Mutating a nanobody against a ribonuclease P protein

The target was the ribonuclease P protein component from a Deltaproteobacteria bacterium.

Target sequence: MGESKKKIPMDFPKERRIRLPGEFRRVMRGGTAFQAEDLLILARTNSKGMARLGISIRRKVCGAVCRNRLKRLIREAFRTEAGLRVLPLDVVVVVRRAGTHLGFREIRAALEAFRRNQEGKLCAG

Starting nanobody, numbered sequentially along its chain: QVQLVESGGGSVQAGGSLRLSCAASGYTDSILIMAWFRQAPGKGDERVAVILRTSGITNYADSVKGRFTISQDNAKNTVYLQMNSLKPEDTALYYCASILSDNITGYVDNWGQGTQVTVSS

This is the structural model for those sequences.
């Protein structure tokens, strides 16, 4: 029986993060923008066949501990949004303000809304 | 509350083709993604292909791009995996998986039992 398979992620990505500064800047400067809550989500199609994540949080948004917490939450929300993970997009999440209510569920909801928006655009061609 | 049943496995010579089916039943309206995975002898599980049910957008492992095609028939709650130009390294237990729209863990919600594909040289 296959009970040992119940905790397998939908994807097995080798590259979950945008690795090169040029690739990051390409999304930041030329990506399609989506506004959600305290976040701006920028994306551009890639040739990697699955989504990769970049995160931008300026020091003026909050202190280092806060920025590290937000990065951890964004990475986890991205990892668990299986629909977004399978799209061929380089995605940069920009934190515009560190509101007191910006947690996992809020970030996850923003990524879900972004995915649905992008599915409409990718299908339309 | 979603059940997945695979069919279509078998033995074939290298270069041949097979078509796998995965029939979903139960609360199928809740399915966001259907996927095919495989497990070769002595190897870990590999995601082979996925399809977003609502949009039809697909994604494939690099090892199968150009040779395998995932498709869906939503009237029958069924997804297919057309496997062409089969190679001996494609030999594996192939199994269907689903993630539901309310999933917040990233782990598969439902698995099928699997169907064996054997490709001989």
């Amino acid at each position: 029986m296959g009970e040992s398979k119940k905790k397998i992620p939908m994807d097995f990505p080798k590259e979950r993060r945008i690795r090169l500064p040029g690739e990051f800047r390409r999304v930041m400067r030329g990506g399609t923008a989506f506004q959600a809550e305290d976040l701006l989500i920028l994306a551009r199609t890639n040739s990697k066949g699955m989504a990769r994540l970049g995160i931008s949080i300026r020091r003026k948004v909050c202190g280092a501990v806060c920025r590290n917490r937000l990065k951890r939450l964004i990475r986890e929300a991205f990892r668990t949004e299986a629909g977004l993970r399978v799209l061929p997009l380089d995605v940069v999440v920009v934190v515009r303000r560190a509101g007191t209510h910006l947690g996992f569920r809020e970030i996850r909801a923003a990524l879900e809304a972004f995915r649905r928006n992008q599915e409409g655009k990718l299908c339309a061609g | 509350q979603v059940q997945l049943v695979e069919s279509g496995g078998g033995s074939v010579q290298a270069g041949g083709s097979l078509r796998l089916s995965c029939a979903a039943s139960g609360y199928t309206d809740s399915i966001l993604i259907m996927a095919w995975f495989r497990q070769a002898p002595g190897k870990g599980d590999e995601r082979v292909a996925v399809i977003l049910r609502t949009s039809g957008i697909t994604n494939y492992a690099d090892s199968v791009k150009g040779r395998f095609t995932i498709s869906q028939d939503n009237a029958k709650n069924t997804v297919y995996l057309q496997m062409n130009s089969l190679k001996p390294e494609d030999t594996a237990l192939y199994y269907c998986a689903s993630i539901l729209s309310d999933n917040i863990t990233g782990y598969v919600d439902n698995w099928g039992q699997g169907t064996q594909v054997t490709v001989s040289s």

All structures and binding outcomes here are computer predictions, and none was measured.

1. For the N103S/I104P mutant, binding was expected to be weaker than that of the starting nanobody, which remained the working design. In the binder's CDR3, N103 had made a backbone hydrogen bond to target R108, while I104 had only grazed target T80, F104 and R108. The new residues made just glancing contacts, the binder shifted, and its G106 lost a backbone hydrogen bond with target M10. Proline may have distorted the loop, but the paired mutations could not be judged separately.

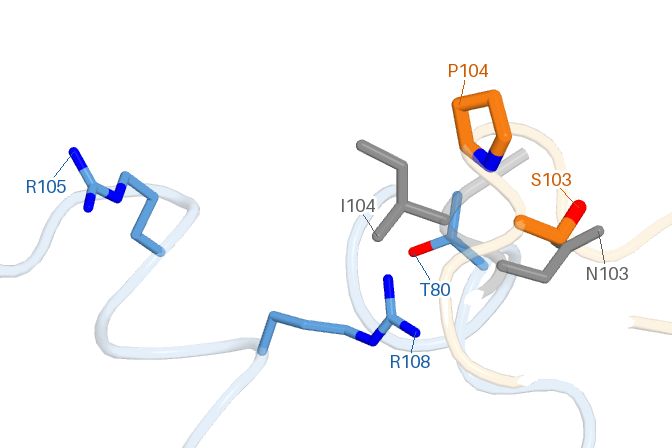
N103S/I104P with target T80, R105 and R108, showing old side chains in gray, new ones in orange and target residues in blue. These views use one predicted model apiece and draw its polar contacts as dashes; the discussion ignores those that don't recur across predictions.

2. L32S, in the binder's CDR1, was predicted to leave binding about as it was, and was not kept. The leucine had rested against target R115, whereas serine found no lasting partner. CDR3 meanwhile traded contacts with target R79 and A82 for backbone hydrogen bonds to T80 and R108. Either the leucine contributed little or this exchange made up for it.

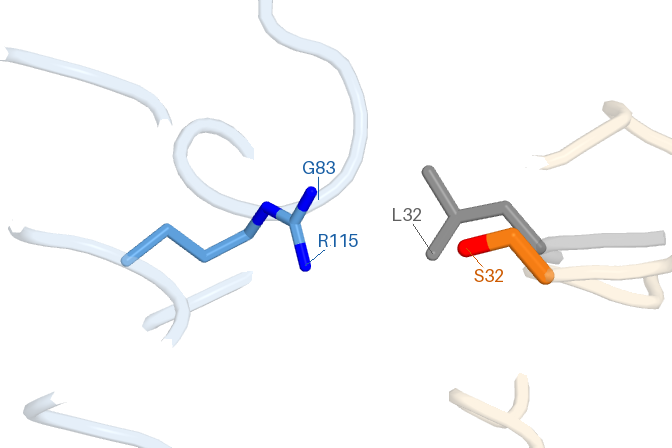
L32S with target G83 and R115.

3. Mutant I57N was modelled with target binding roughly preserved, and the working design stayed the same. This CDR2 isoleucine had packed against target L87, E119 and L122, of which asparagine kept only L87. Binder S55 also let go of target E119, but framework R47 gained hydrogen bonds to the backbone of target P9 and D11. A neutral polar side chain seemed tolerable here, perhaps because gains elsewhere offset the lost packing.

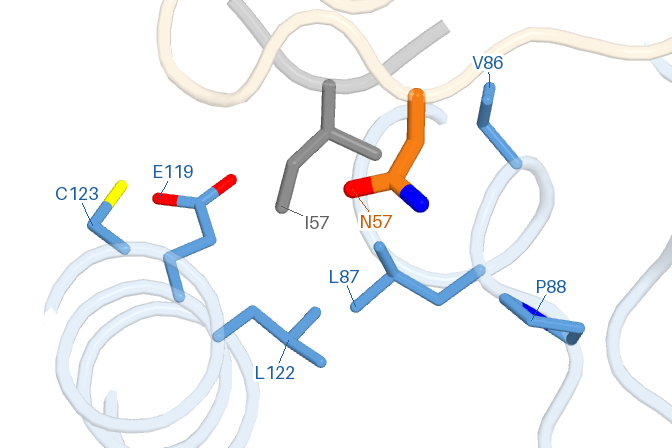
I57N with target V86, L87, P88, E119, L122 and C123.

4. The prediction was that I33P weakened binding sharply, so it was discarded. In CDR1, I33 had lain against target M10 and A82, and with proline the binder could not be placed reliably. Proline has a shorter reach, lacks a backbone NH and restricts the chain's shape, so it may have both removed hydrophobic packing and deformed the loop.

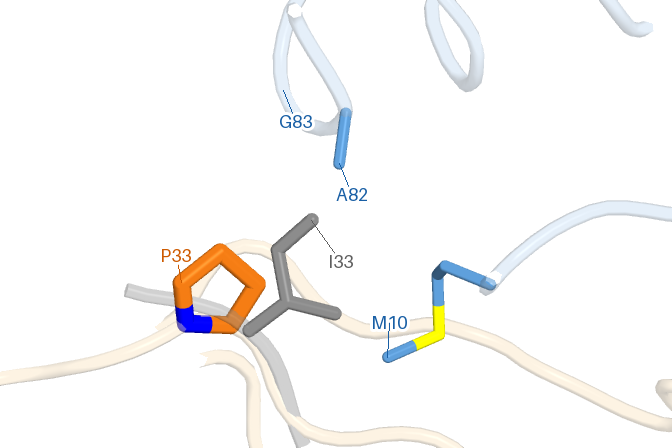
I33P laid onto the earlier design's pose, with target M10, A82 and G83.

5. For L52Y, expected binding fell far below the working design's, and leucine stayed. This CDR2 residue had nestled against target G83, V86 and L87, while the tyrosine mutant gave no dependable binding arrangement. Having no side chain, G83 lets a partner come close to its helix. That snug, nonpolar spot probably could not accommodate a large ring with a hydroxyl group.

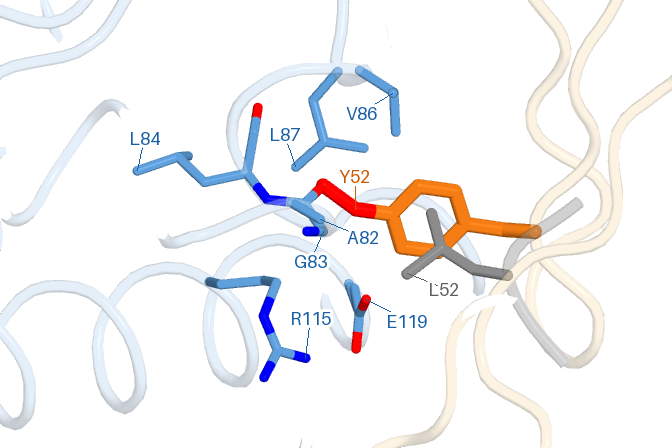
L52Y with target A82, G83, L84, V86, L87, R115 and E119.

6. Back in CDR2, I57D was computed to weaken binding severely and was dropped. Where isoleucine had touched target L87, E119 and L122, aspartate left the complex without a trustworthy structure. Since the similarly sized asparagine had been tolerated, charge was the likely problem: a carboxylate would be costly to bury against leucines and would repel target E119.

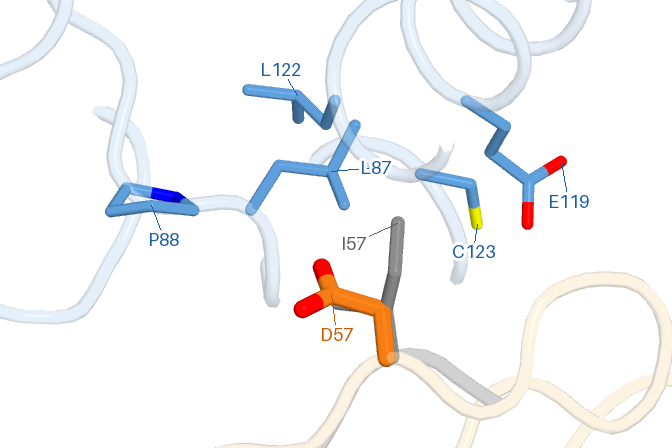
I57D laid onto the earlier design's pose, with target L87, P88, E119, L122 and C123.

7. Mutant S55V/I104L showed enhanced predicted binding and became the working design. In CDR2, valine gave up serine's hydrogen bond to target E119 but packed against E119 and C123. In CDR3, leucine settled against target R108, which isoleucine had merely brushed. Binder T54 also reached E119 and binder R47 bonded to the backbone of target P9, although binder I57 slipped off target L87 and L122. Glutamate and arginine have nonpolar stems that can suit hydrophobic partners, which may explain the gain, but neither mutation could be credited alone.

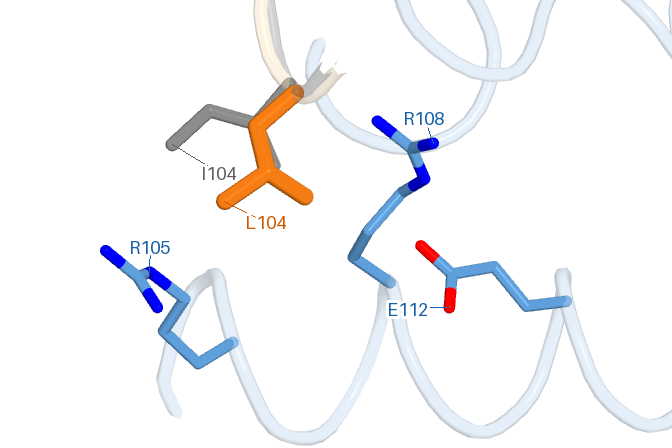
I104L with target R105, R108 and E112.

8. N103G was forecast to weaken binding greatly and was not adopted. Glycine kept this CDR3 position's backbone hydrogen bond to target R108. The losses lay elsewhere, as binder R47, L52 and T54 parted from target P9, L87 and E119, respectively. The local contacts did not explain so large a drop. Asparagine may have helped hold the loop in shape, which would also fit the weaker prediction for the earlier mutant carrying serine here.

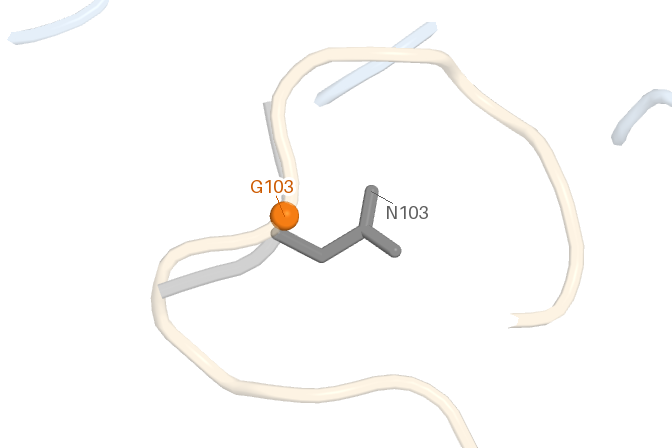
N103G, with no target residue close enough to be drawn.

9. For I99F, binding was expected to be on par with the working design's, so isoleucine remained. Both side chains at this CDR3 position packed against target M10 and A82. The ring thus fitted without finding new partners, while binder R47 lost contacts with target P9 and D11, and binder L52 with target L87. Extra bulk alone appeared to offer nothing.

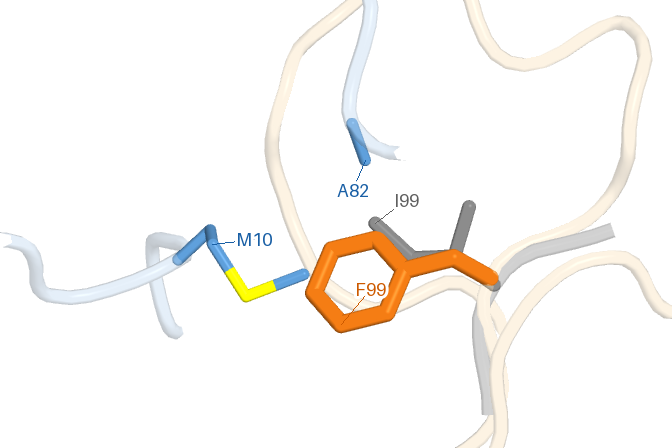
I99F with target M10 and A82.

10. L104P, in the binder's CDR3, was predicted to weaken binding and was set aside. Leucine's packing against target R108 gave way to a backbone hydrogen bond with the same residue, and binder R47 lost its bond to target P9. Both mutants with proline here had now fared worse, suggesting that the position needed a longer side chain or a less constrained backbone.

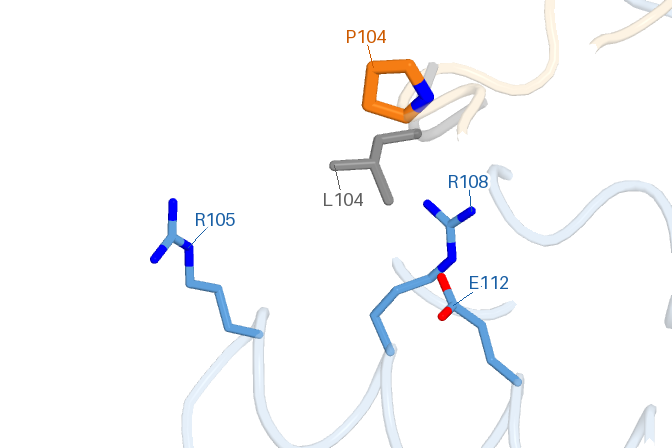
L104P with target R105, R108 and E112.

11. Mutant S98K had drastically diminished binding in the prediction and was rejected. This CDR3 serine had made only the lightest contact with target M10, yet with lysine no convincing complex emerged. So faint a contact could hardly account for the result. A long, charged side chain may have crowded the base of CDR3 and disturbed how the loop sat.

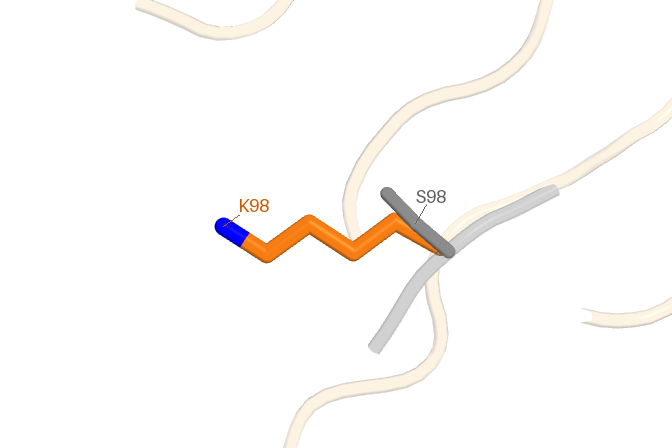
S98K laid onto the earlier design's pose, with no target residue close enough to be drawn.

12. The prediction for G106L was weaker binding, so glycine was retained. Leucine preserved the CDR3 backbone's hydrogen bond with target M10 and added packing against target R79. Binder Y95 and V108 also gained packing on target I8, but framework D45 lost I8, and R47 lost its contacts with P9 and M10. Making room for a side chain may have unsettled the binder's hold on this target loop, outweighing the new contacts.

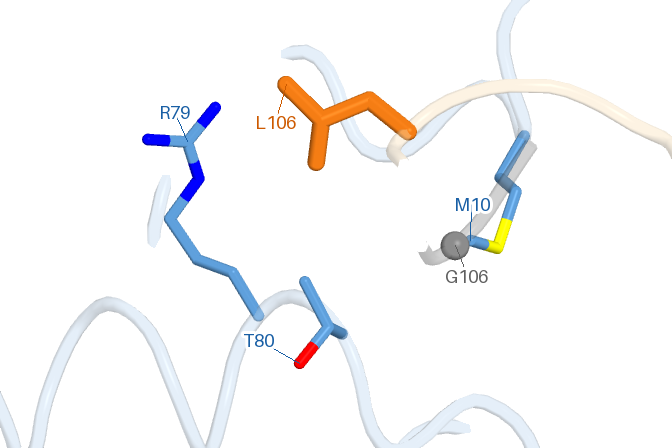
G106L with target M10, R79 and T80.

13. For I57M, binding was expected to be stronger than the working design's, and the mutation was carried forward. Isoleucine by then touched only target P88, whereas methionine spread across V86, L87 and P88. Its longer, flexible side chain probably followed this nonpolar surface more closely. That fitted the earlier mutants at this CDR2 position, where a short neutral residue had brought no gain and a negative charge had been predicted to do great harm.

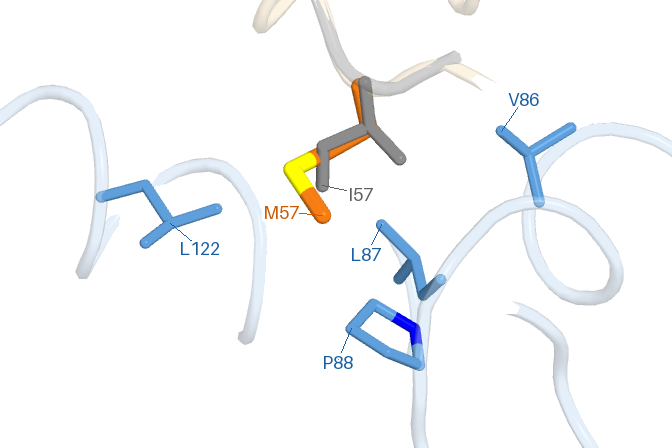
I57M with target V86, L87, P88 and L122.

14. In CDR3, I99M was computed to strengthen binding and joined the working design. Methionine had the same target partners as isoleucine, M10 and A82, but binder N59 now packed against target V86 and binder V108 against target M10. An unbranched, flexible chain may have let the surrounding residues settle in a way that branched isoleucine and rigid phenylalanine had not.

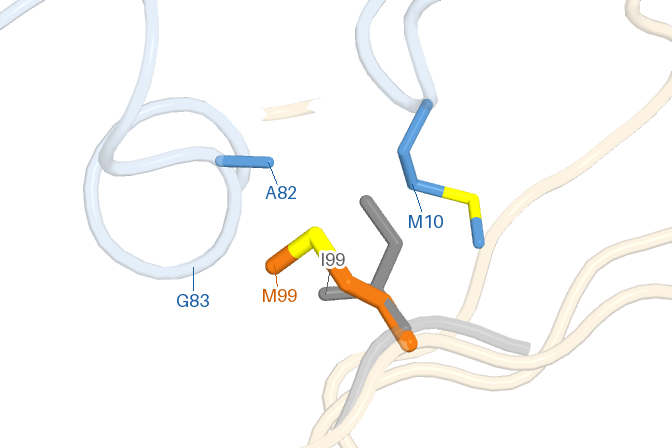
I99M with target M10, A82 and G83.

15. Mutant A35W was modelled with greatly diminished binding and was not kept. Like the original CDR1 alanine, tryptophan packed against target M10, and it added a hydrogen bond to that residue's backbone. However, binder I33 lost M10, and binder N59 lost its packing on target M50 and V86. The large ring probably took up space that let M10 sit closely against the binder, at a cost the new bond could not repay.

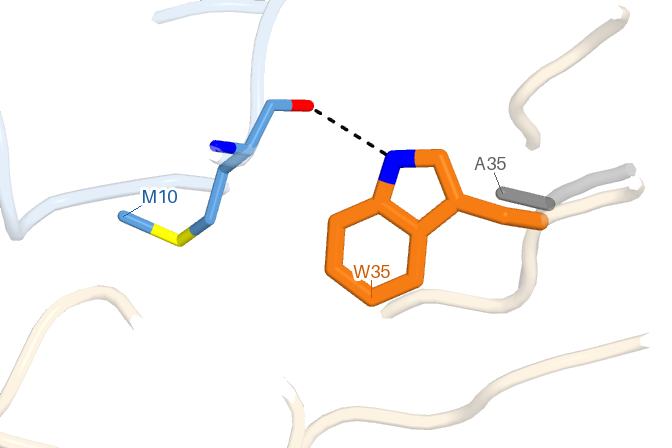
A35W with target M10.

The best design overall carried S55V/I57M/I99M/I104L. It was predicted to bind far more strongly than the starting nanobody, and its interface was modelled with confidence.

Final sequence: QVQLVESGGGSVQAGGSLRLSCAASGYTDSILIMAWFRQAPGKGDERVAVILRTVGMTNYADSVKGRFTISQDNAKNTVYLQMNSLKPEDTALYYCASMLSDNLTGYVDNWGQGTQVTVSS

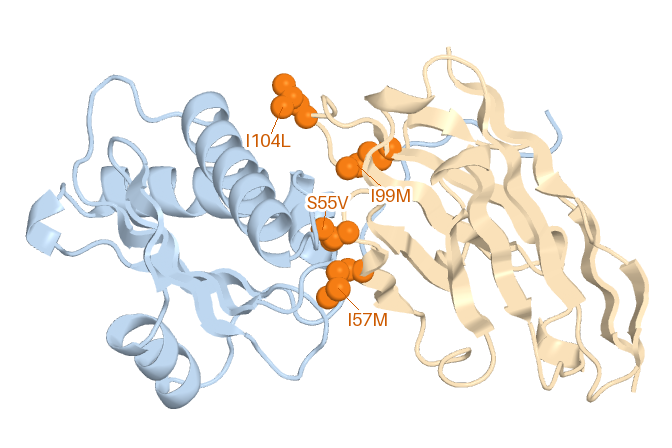
The whole final complex, with the target in pale blue, the binder in pale orange and the side chains that differ from the start as orange spheres.

Taken together, the predictions favored a binder that cradled the target's N-terminal loop, especially I8 and M10. Binder G106 and V108 paired with its backbone, R47 hydrogen-bonded to it, and F37, Y107 and W111 packed alongside, although of these only G106 was mutated. Around target M10 and the helical A82, the preferred binder residues were isoleucine at 33, flexible methionine at 99, and small residues at 35, 98 and 106.

On the nonpolar patch spanning target G83 and V86 to P88, the predictions favored leucine at binder position 52 and methionine at 57. Along the C-terminal helix, they favored hydrophobic valine at 55 and leucine at 104, introduced together against target E119 and R108, with asparagine retained at 103. Position 32 tolerated serine. They argued against proline at 33 or 104, glycine at 103, large rings at 35 or 52, leucine at 106, lysine at 98 and a negative charge at 57. An added contact was not enough when it came at the expense of the surrounding fit.